Antibody variants against a Ruminococcus DUF2383 domain-containing protein

Our target was the DUF2383 domain-containing protein from Ruminococcus: MKKQMLSLLNAFYYNAALGADAIRGILSKAKNEHFKLTLYRQLQYYQQQKDQLTQQIQGLYDVPTEPGCMLKLWMDLMIRWKTACHVTDEKLAKMMMQGSQMGIIQLVQHLNHSEKVPAQLQIQGQKILEHEQAFVNELKPFL

Our starting antibody Fv, with heavy (H:) and light (L:) chains each numbered sequentially, was: VH: QVQLVQSGAEVKKPGASVKVSCKAFGYTFLTYNIHWVRQAPGQGLEWVGWIDPDLDFTNYAQKFQGRVTMTRDTSISTAYMELSRLRSDDTAVYYCARSKTTPKPFNIWGQGTMVTVSS VL: DIQMTQSPSSVSASVGDRVTIACRASESIDNYLNWYQQRPGKAPQLLIYAASTLQSGVPSRFSGSGSGTDFTLTINSLQPEDFATYYCQQSNDLSSTFGGGTKLEIK

In silico complex, binder last:
């Protein structure tokens, strides 16, 4: 139970941490005002999620585990962004949507393998998925 | 004690620019946003925009897009608002105020800076 | 942009009266509404945030209610220091809009 709870909470933390870092890396390159504000709002959400999840993990007498394999995927995305010349809002939106969709897949996989955790954590995971899907939908106009 | 202290009154001619400062005391400057609000004589409050001093991210009311620039100097915990191409209807008291969380109440206000634009 | 409509624009009342000020948003703002009091020559002061939560140090005769588009500030048993101008404000993560203000005058 505790081991599965920590695994699931760390998966939630990874999604928020990588999302926040990705937006921090592209926010200054975004041009359209609505796109910039959409990114900023999502960044604030990810930061709030990180803070909440840190408290939850500390309540289980542990510390958040820093990303490993997810860090490699994030670094690959960051290299592509940093080497892109004259990046457009459309390219940035595509990259963010691709990252969010991957995060959704990984969160669903963790939820499916964590059915023995308290229902409250399953509900928390479902809310995170809904918010991520809403963000993907908010990005569609910038394609 | 938490407070925001603004620069002194300014008199400008039409077409000039003005830069108002807002120095923060008694709190961690980077953890709160700074908003700018103006009030023409006898008129209501008008939101101009805000800055996130940690990210150096700004958003301006549509009315002021292209004429306002908000900046900050984190080493002295100071925010700035610069308004260019001044006209007589920009005569107002300009306030800075801080906020943190949604619904983002402005719980601490500066004393205001009177900017007078006259030919 | 969200428009905030405040009514009435002014009201005359006596000490001890109950006064109600209305604020309407052009679209739903949930409970993201704040109320401010401004005395002449002074900066505004926060009274109420999140539609109904009193700011620390604000007397209990002030109360706020509403959600969505329609909001109300109520002052029970007016005191001499309550004669001022009152503003509602919507404020979300991105922007802010003030109502036109309501001047509360002594009768």

Every structure and binding effect here was computed rather than measured.

1. With H:p.Leu55Met/L:p.Asp93Glu/L:p.Leu94Tyr, the first candidate was predicted to come out far behind the starting design, our reference until something bettered it. H:Leu55, in CDR-H2, had rested against target Tyr40 and Leu43. In CDR-L3, L:Leu94 had met target Leu37 and Arg41, while L:Asp93 only grazed the target. The candidate could not be placed reliably, so we could not tell which of the longer side chains was unwelcome.

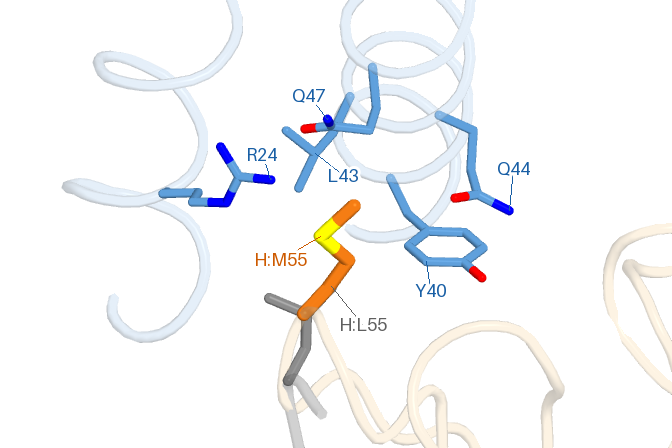
H:p.Leu55Met near target Tyr40 and Leu43, with the old side chain gray, the new one orange and target residues blue. Throughout, dashed lines are the polar contacts of just the one model drawn; a bond that most other predictions lack is treated as absent in the text.

2. Applied to the reference, H:p.Phe57Lys/H:p.Asn59Gln/L:p.Leu94Tyr yielded a much looser predicted binder. In CDR-H2, H:Phe57 had covered target Leu27, Lys36, Leu37 and Tyr40, and H:Asn59 had also touched Leu37. No dependable complex emerged. A charged lysine plausibly suited that largely hydrophobic patch poorly, though its effect was not isolated.

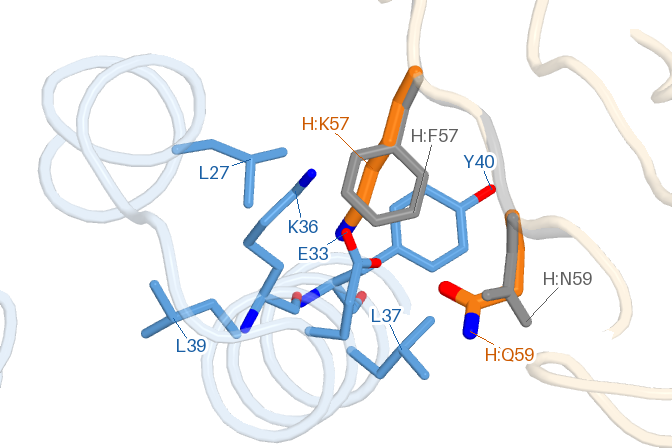
H:p.Phe57Lys/H:p.Asn59Gln, overlaid on the earlier pose, near target Leu27, Lys36, Leu37 and Tyr40.

3. The H:p.Asn33His/H:p.Phe57Tyr mutations severely compromised modelled affinity. H:Asn33, in CDR-H1, had just brushed target Tyr40, which H:Phe57 also contacted. Histidine introduced a ring, and tyrosine added a hydroxyl, which is costly to bury without a partner. Either might have disturbed this region, but the new binding geometry was too uncertain to say.

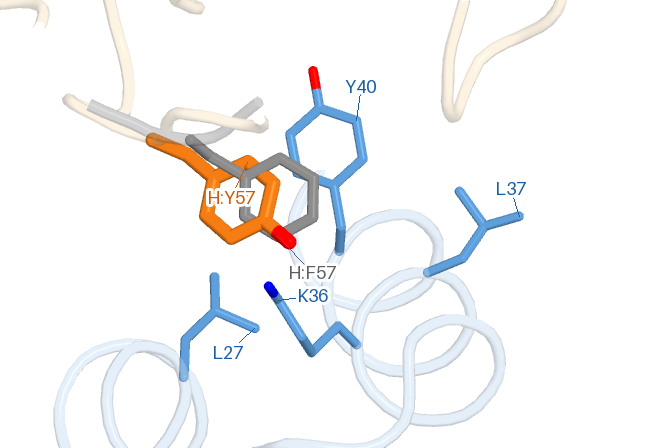
H:p.Phe57Tyr beside target Leu27, Lys36, Leu37 and Tyr40.

4. For H:p.Asn59Trp, predicted affinity went sharply down. The small asparagine had sat against target Leu37, and with tryptophan there was no trustworthy placement of the antibody. A neighboring leucine might seem to invite a hydrophobic partner, but the indole was probably too large for the space.

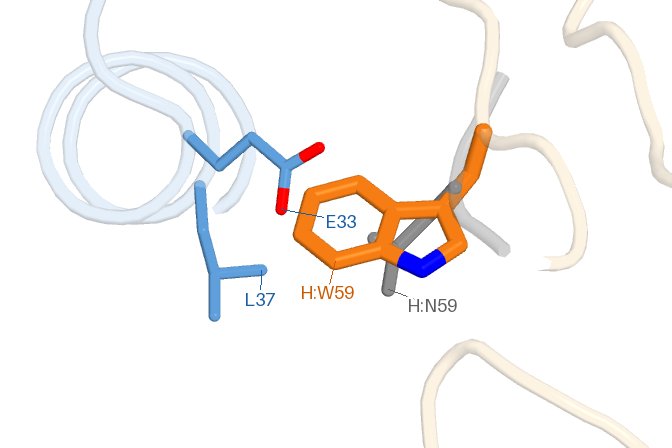
H:p.Asn59Trp beside target Glu33 and Leu37.

5. H:p.Phe57Trp was classed by the prediction as affinity-reducing. Tryptophan kept the aromatic character of the side chain that had lain across target Leu27, Lys36, Leu37 and Tyr40, yet its own contacts could not be established. Aromaticity was apparently not enough, and the extra bulk may have crowded the target's helical surface.

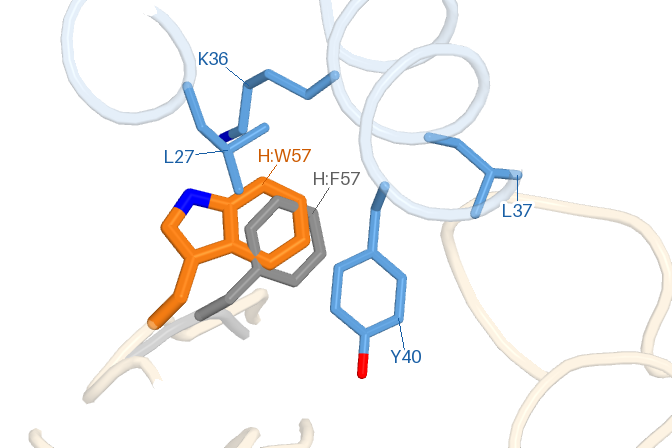
H:p.Phe57Trp with target Leu27, Lys36, Leu37 and Tyr40.

6. With H:p.Phe57Val, the candidate was expected to come out ahead of the reference. Valine kept contact with target Leu27 and Tyr40 and gave up Lys36 and Leu37, while H:Trp50 in CDR-H2 now reached target Leu37. A compact hydrophobic residue may have let the surrounding loop settle better, despite touching less of the target itself. This candidate became the reference.

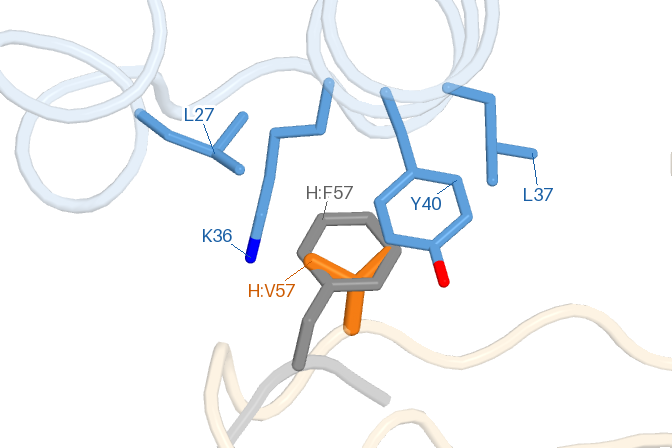
H:p.Phe57Val with target Leu27, Lys36, Leu37 and Tyr40.

7. Introduced into that design, L:p.Leu94Phe gave a looser predicted binder. In the reference, L:Leu94 lay against target Leu37, Tyr40 and Arg41. Phenylalanine retained only Arg41, and neighboring L:Asp93 lost its salt bridge to that arginine. The flat ring seemed to follow this surface less well than branched leucine did.

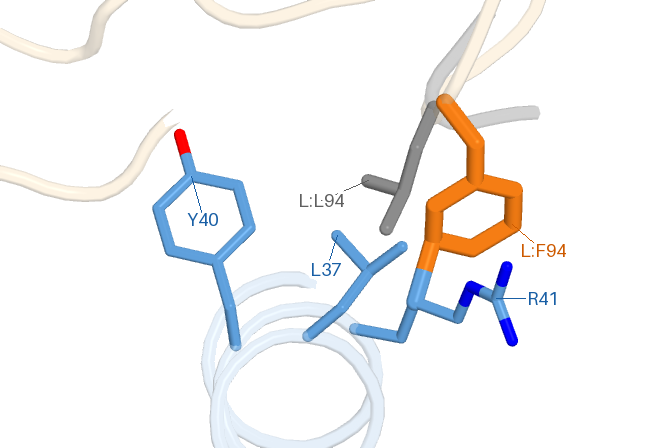
L:p.Leu94Phe near target Leu37, Tyr40 and Arg41.

8. The H:p.Asn33Leu/H:p.Pro103Tyr mutations boosted computed affinity. In CDR-H3, proline had scarcely reached target Gln48, whereas tyrosine lay along Gln44, Gln47 and Gln48 and hydrogen-bonded to the Gln48 backbone. Next door, H:Thr102 settled against target Gln44, gaining side-chain and backbone hydrogen bonds, perhaps because removing proline freed the loop. There were costs: H:Leu33 lacked asparagine's hydrogen bond to target Tyr40, H:Trp50 left target Leu37, and the L:Asp93 salt bridge opened. Both mutations entered the reference, their separate contributions unknown.

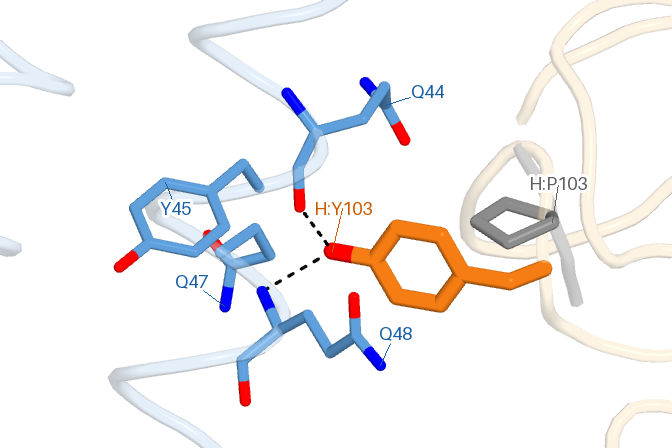
H:p.Pro103Tyr near target Gln44, Gln47 and Gln48, with the old binder overlaid on the new pose.

9. For H:p.Val57Leu/H:p.Lys104Arg/L:p.Leu94Trp, predicted affinity fell steeply. H:Leu57 kept target Tyr40, but both it and H:Leu55 lost target Leu27. In CDR-H3, H:Lys104 had formed a salt bridge with target Asp51, whereas arginine, despite the same charge, found no lasting partner. L:Trp94 exchanged target Tyr40 for Leu37 and Thr38 while keeping Arg41, and L:Tyr32 lost its hydrogen bond to target Gln48. Together these changes apparently outweighed the return of the L:Asp93 salt bridge.

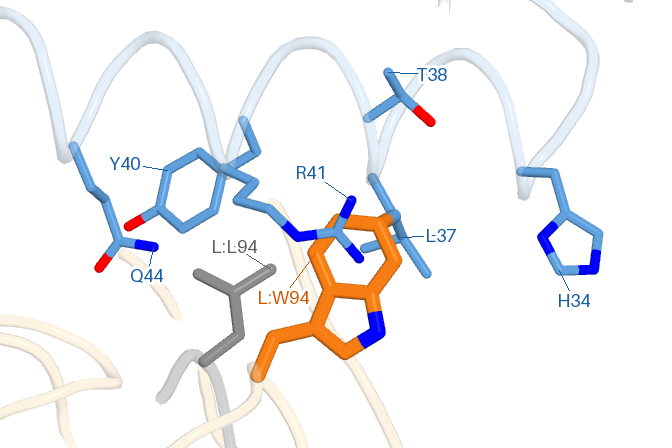
L:p.Leu94Trp among target Leu37, Thr38, Tyr40 and Arg41.

10. L:p.Tyr32Val was computed to be roughly affinity-neutral. This CDR-L1 tyrosine had hydrogen-bonded to target Gln48, which valine only skimmed, while L:Asp93 regained its salt bridge to target Arg41. Either the hydrogen bond mattered little or the two changes offset each other. The reference stayed as it was.

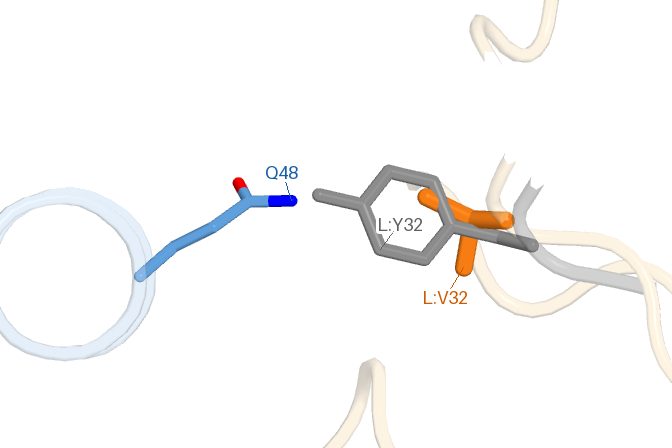
L:p.Tyr32Val beside target Gln48.

11. Carrying H:p.Asp52Thr/H:p.Tyr103Trp, the candidate was predicted to finish far behind the reference. H:Asp52, in CDR-H2, had both touched and hydrogen-bonded to target Tyr40, and H:Tyr103 had lined the target's glutamines. No reliable arrangement was found for the new pair. Losing the carboxylate, a good acceptor for a tyrosine hydroxyl, was one possible cause, and tryptophan's bulk was another.

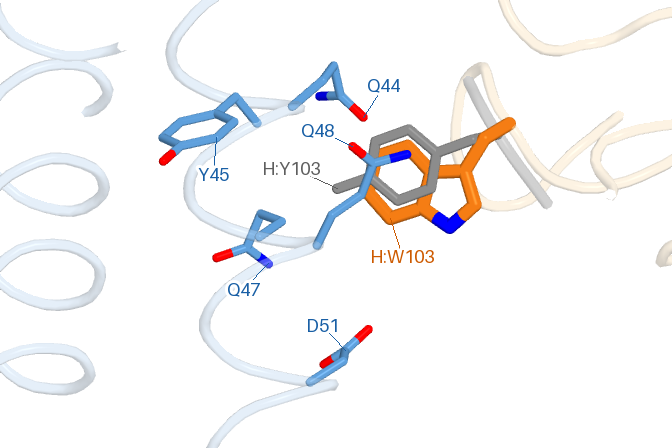
H:p.Tyr103Trp near target Gln44, Gln47, Gln48 and Asp51.

12. Made in the same reference, H:p.Trp50Val/H:p.Tyr103Leu produced a much looser modelled binder. Two aromatic contacts were removed at once, that of H:Trp50 with target Tyr40 and that of H:Tyr103 with the target's glutamines. Valine could hardly have replaced the broad face of an indole, but without a credible complex this candidate alone could not apportion the loss.

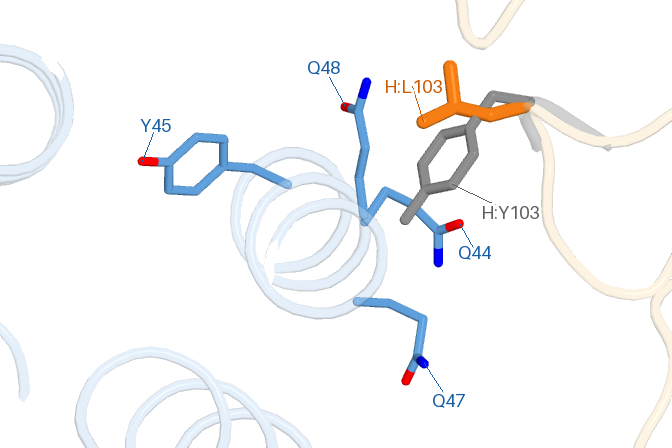
H:p.Tyr103Leu, overlaid on the earlier pose, near target Gln44, Gln47 and Gln48.

13. The H:p.Trp50Val/H:p.Thr102Arg/L:p.Tyr32Ser mutations greatly weakened expected affinity. The original residues had engaged target Tyr40, Gln44 and Gln48, respectively, and the new contacts remained unresolved. Since L:Tyr32 had already tolerated a smaller residue, suspicion fell more on losing the tryptophan or on putting a long arginine where threonine had made close hydrogen bonds.

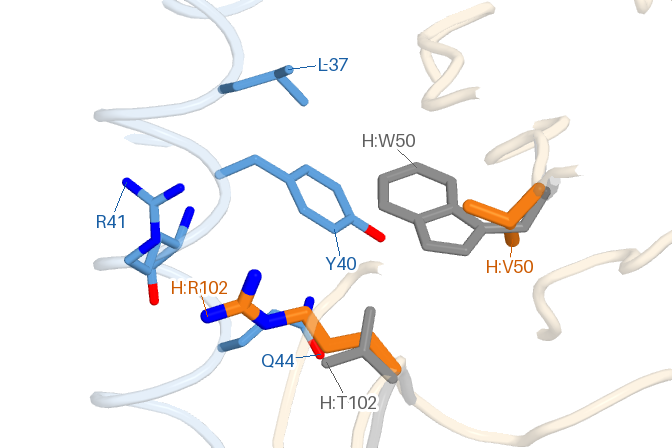
H:p.Trp50Val/H:p.Thr102Arg, overlaid on the earlier pose, near target Leu37, Tyr40, Arg41 and Gln44.

14. For H:p.Ser99Gly/H:p.Tyr103Leu/L:p.Tyr32Phe, predicted affinity went up. H:Leu103 only grazed target Gln48, L:Phe32 lost the hydrogen bond to it, and CDR-H3 position H:99 made no steady target contact before or after. The gains lay elsewhere, as H:Trp50 recovered target Leu37 and L:Asp93 its salt bridge to target Arg41. Glycine may have let the loop relax, but contacts at the mutated positions did not explain the result. Leucine's acceptability here also pointed to H:p.Trp50Val as the likelier problem in candidate 12. All three mutations joined the reference.

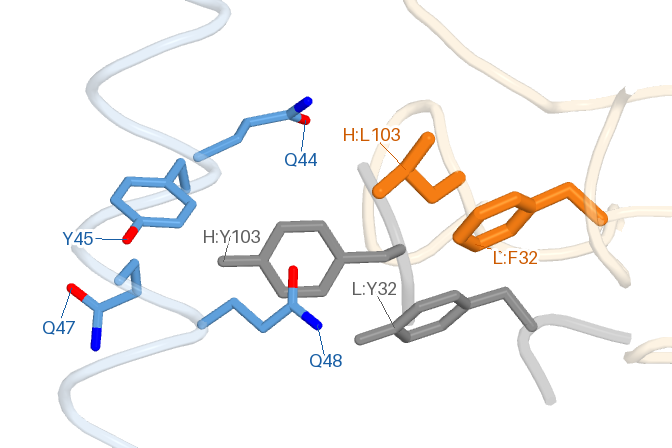
H:p.Tyr103Leu/L:p.Tyr32Phe near target Gln44, Gln47 and Gln48.

15. H:p.Trp50Leu/H:p.Leu55Met/L:p.Leu94Glu was predicted to be strongly affinity-reducing. H:Trp50 had contacted target Leu37 and Tyr40, H:Leu55 target Leu27 and Tyr40, and L:Leu94 target Leu37 and Arg41. Glutamate could in principle have paired with that arginine, but no convincing complex supported the idea. Disturbing so much hydrophobic contact at once probably cost more than a new charge could repay.

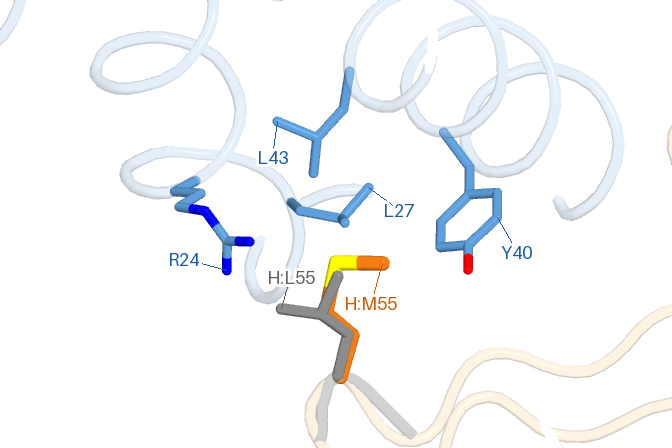
H:p.Leu55Met, overlaid on the earlier pose, near target Arg24, Leu27, Tyr40 and Leu43.

The best design overall was candidate 14, with far better predicted binding than the start and an interface modelled with moderate confidence. Relative to the start, it carried H:p.Asn33Leu/H:p.Phe57Val/H:p.Ser99Gly/H:p.Pro103Leu/L:p.Tyr32Phe.

Its sequence was: VH: QVQLVQSGAEVKKPGASVKVSCKAFGYTFLTYLIHWVRQAPGQGLEWVGWIDPDLDVTNYAQKFQGRVTMTRDTSISTAYMELSRLRSDDTAVYYCARGKTTLKPFNIWGQGTMVTVSS VL: DIQMTQSPSSVSASVGDRVTIACRASESIDNFLNWYQQRPGKAPQLLIYAASTLQSGVPSRFSGSGSGTDFTLTINSLQPEDFATYYCQQSNDLSSTFGGGTKLEIK

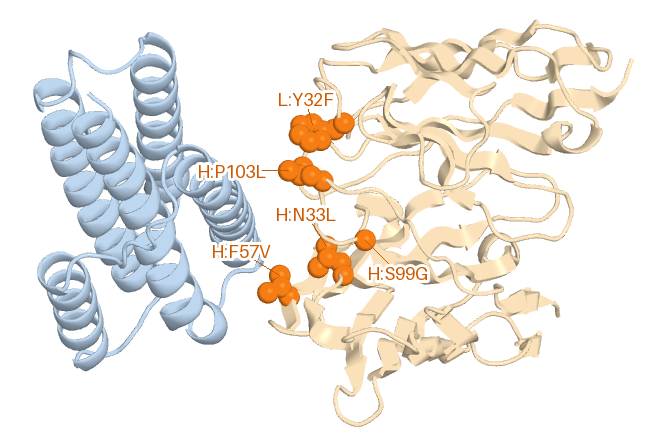
The whole final complex, with the target pale blue, the binder pale orange and side chains that differ from the start as orange spheres.

So what did this target want? The predictions favored hydrophobic cover for its helical patch at Leu27, Leu37 and Tyr40, supplied by a broad aromatic at H:Trp50, leucines at H:55 and L:94, and a compact valine at H:57, the only mutation shown to help on its own. Around that core, they favored keeping short polar residues: H:Asp52 hydrogen-bonded to target Tyr40, H:Thr102 hydrogen-bonded to target Gln44, and H:Asn59 sat beside target Leu37. H:Asp54 and L:Asp93 paired with target Arg24 and Arg41, although the former was never varied and the latter's bridge did not consistently track the outcome. Hydrogen bonds to target Gln48 appeared dispensable.

The predictions argued against tryptophan at H:57 or H:59 and phenylalanine at L:94. Less directly, through combined mutations, they also argued against shrinking H:Trp50 or replacing H:Asp52 and H:Thr102. At this hydrophobic patch, they favored a close fit over added bulk.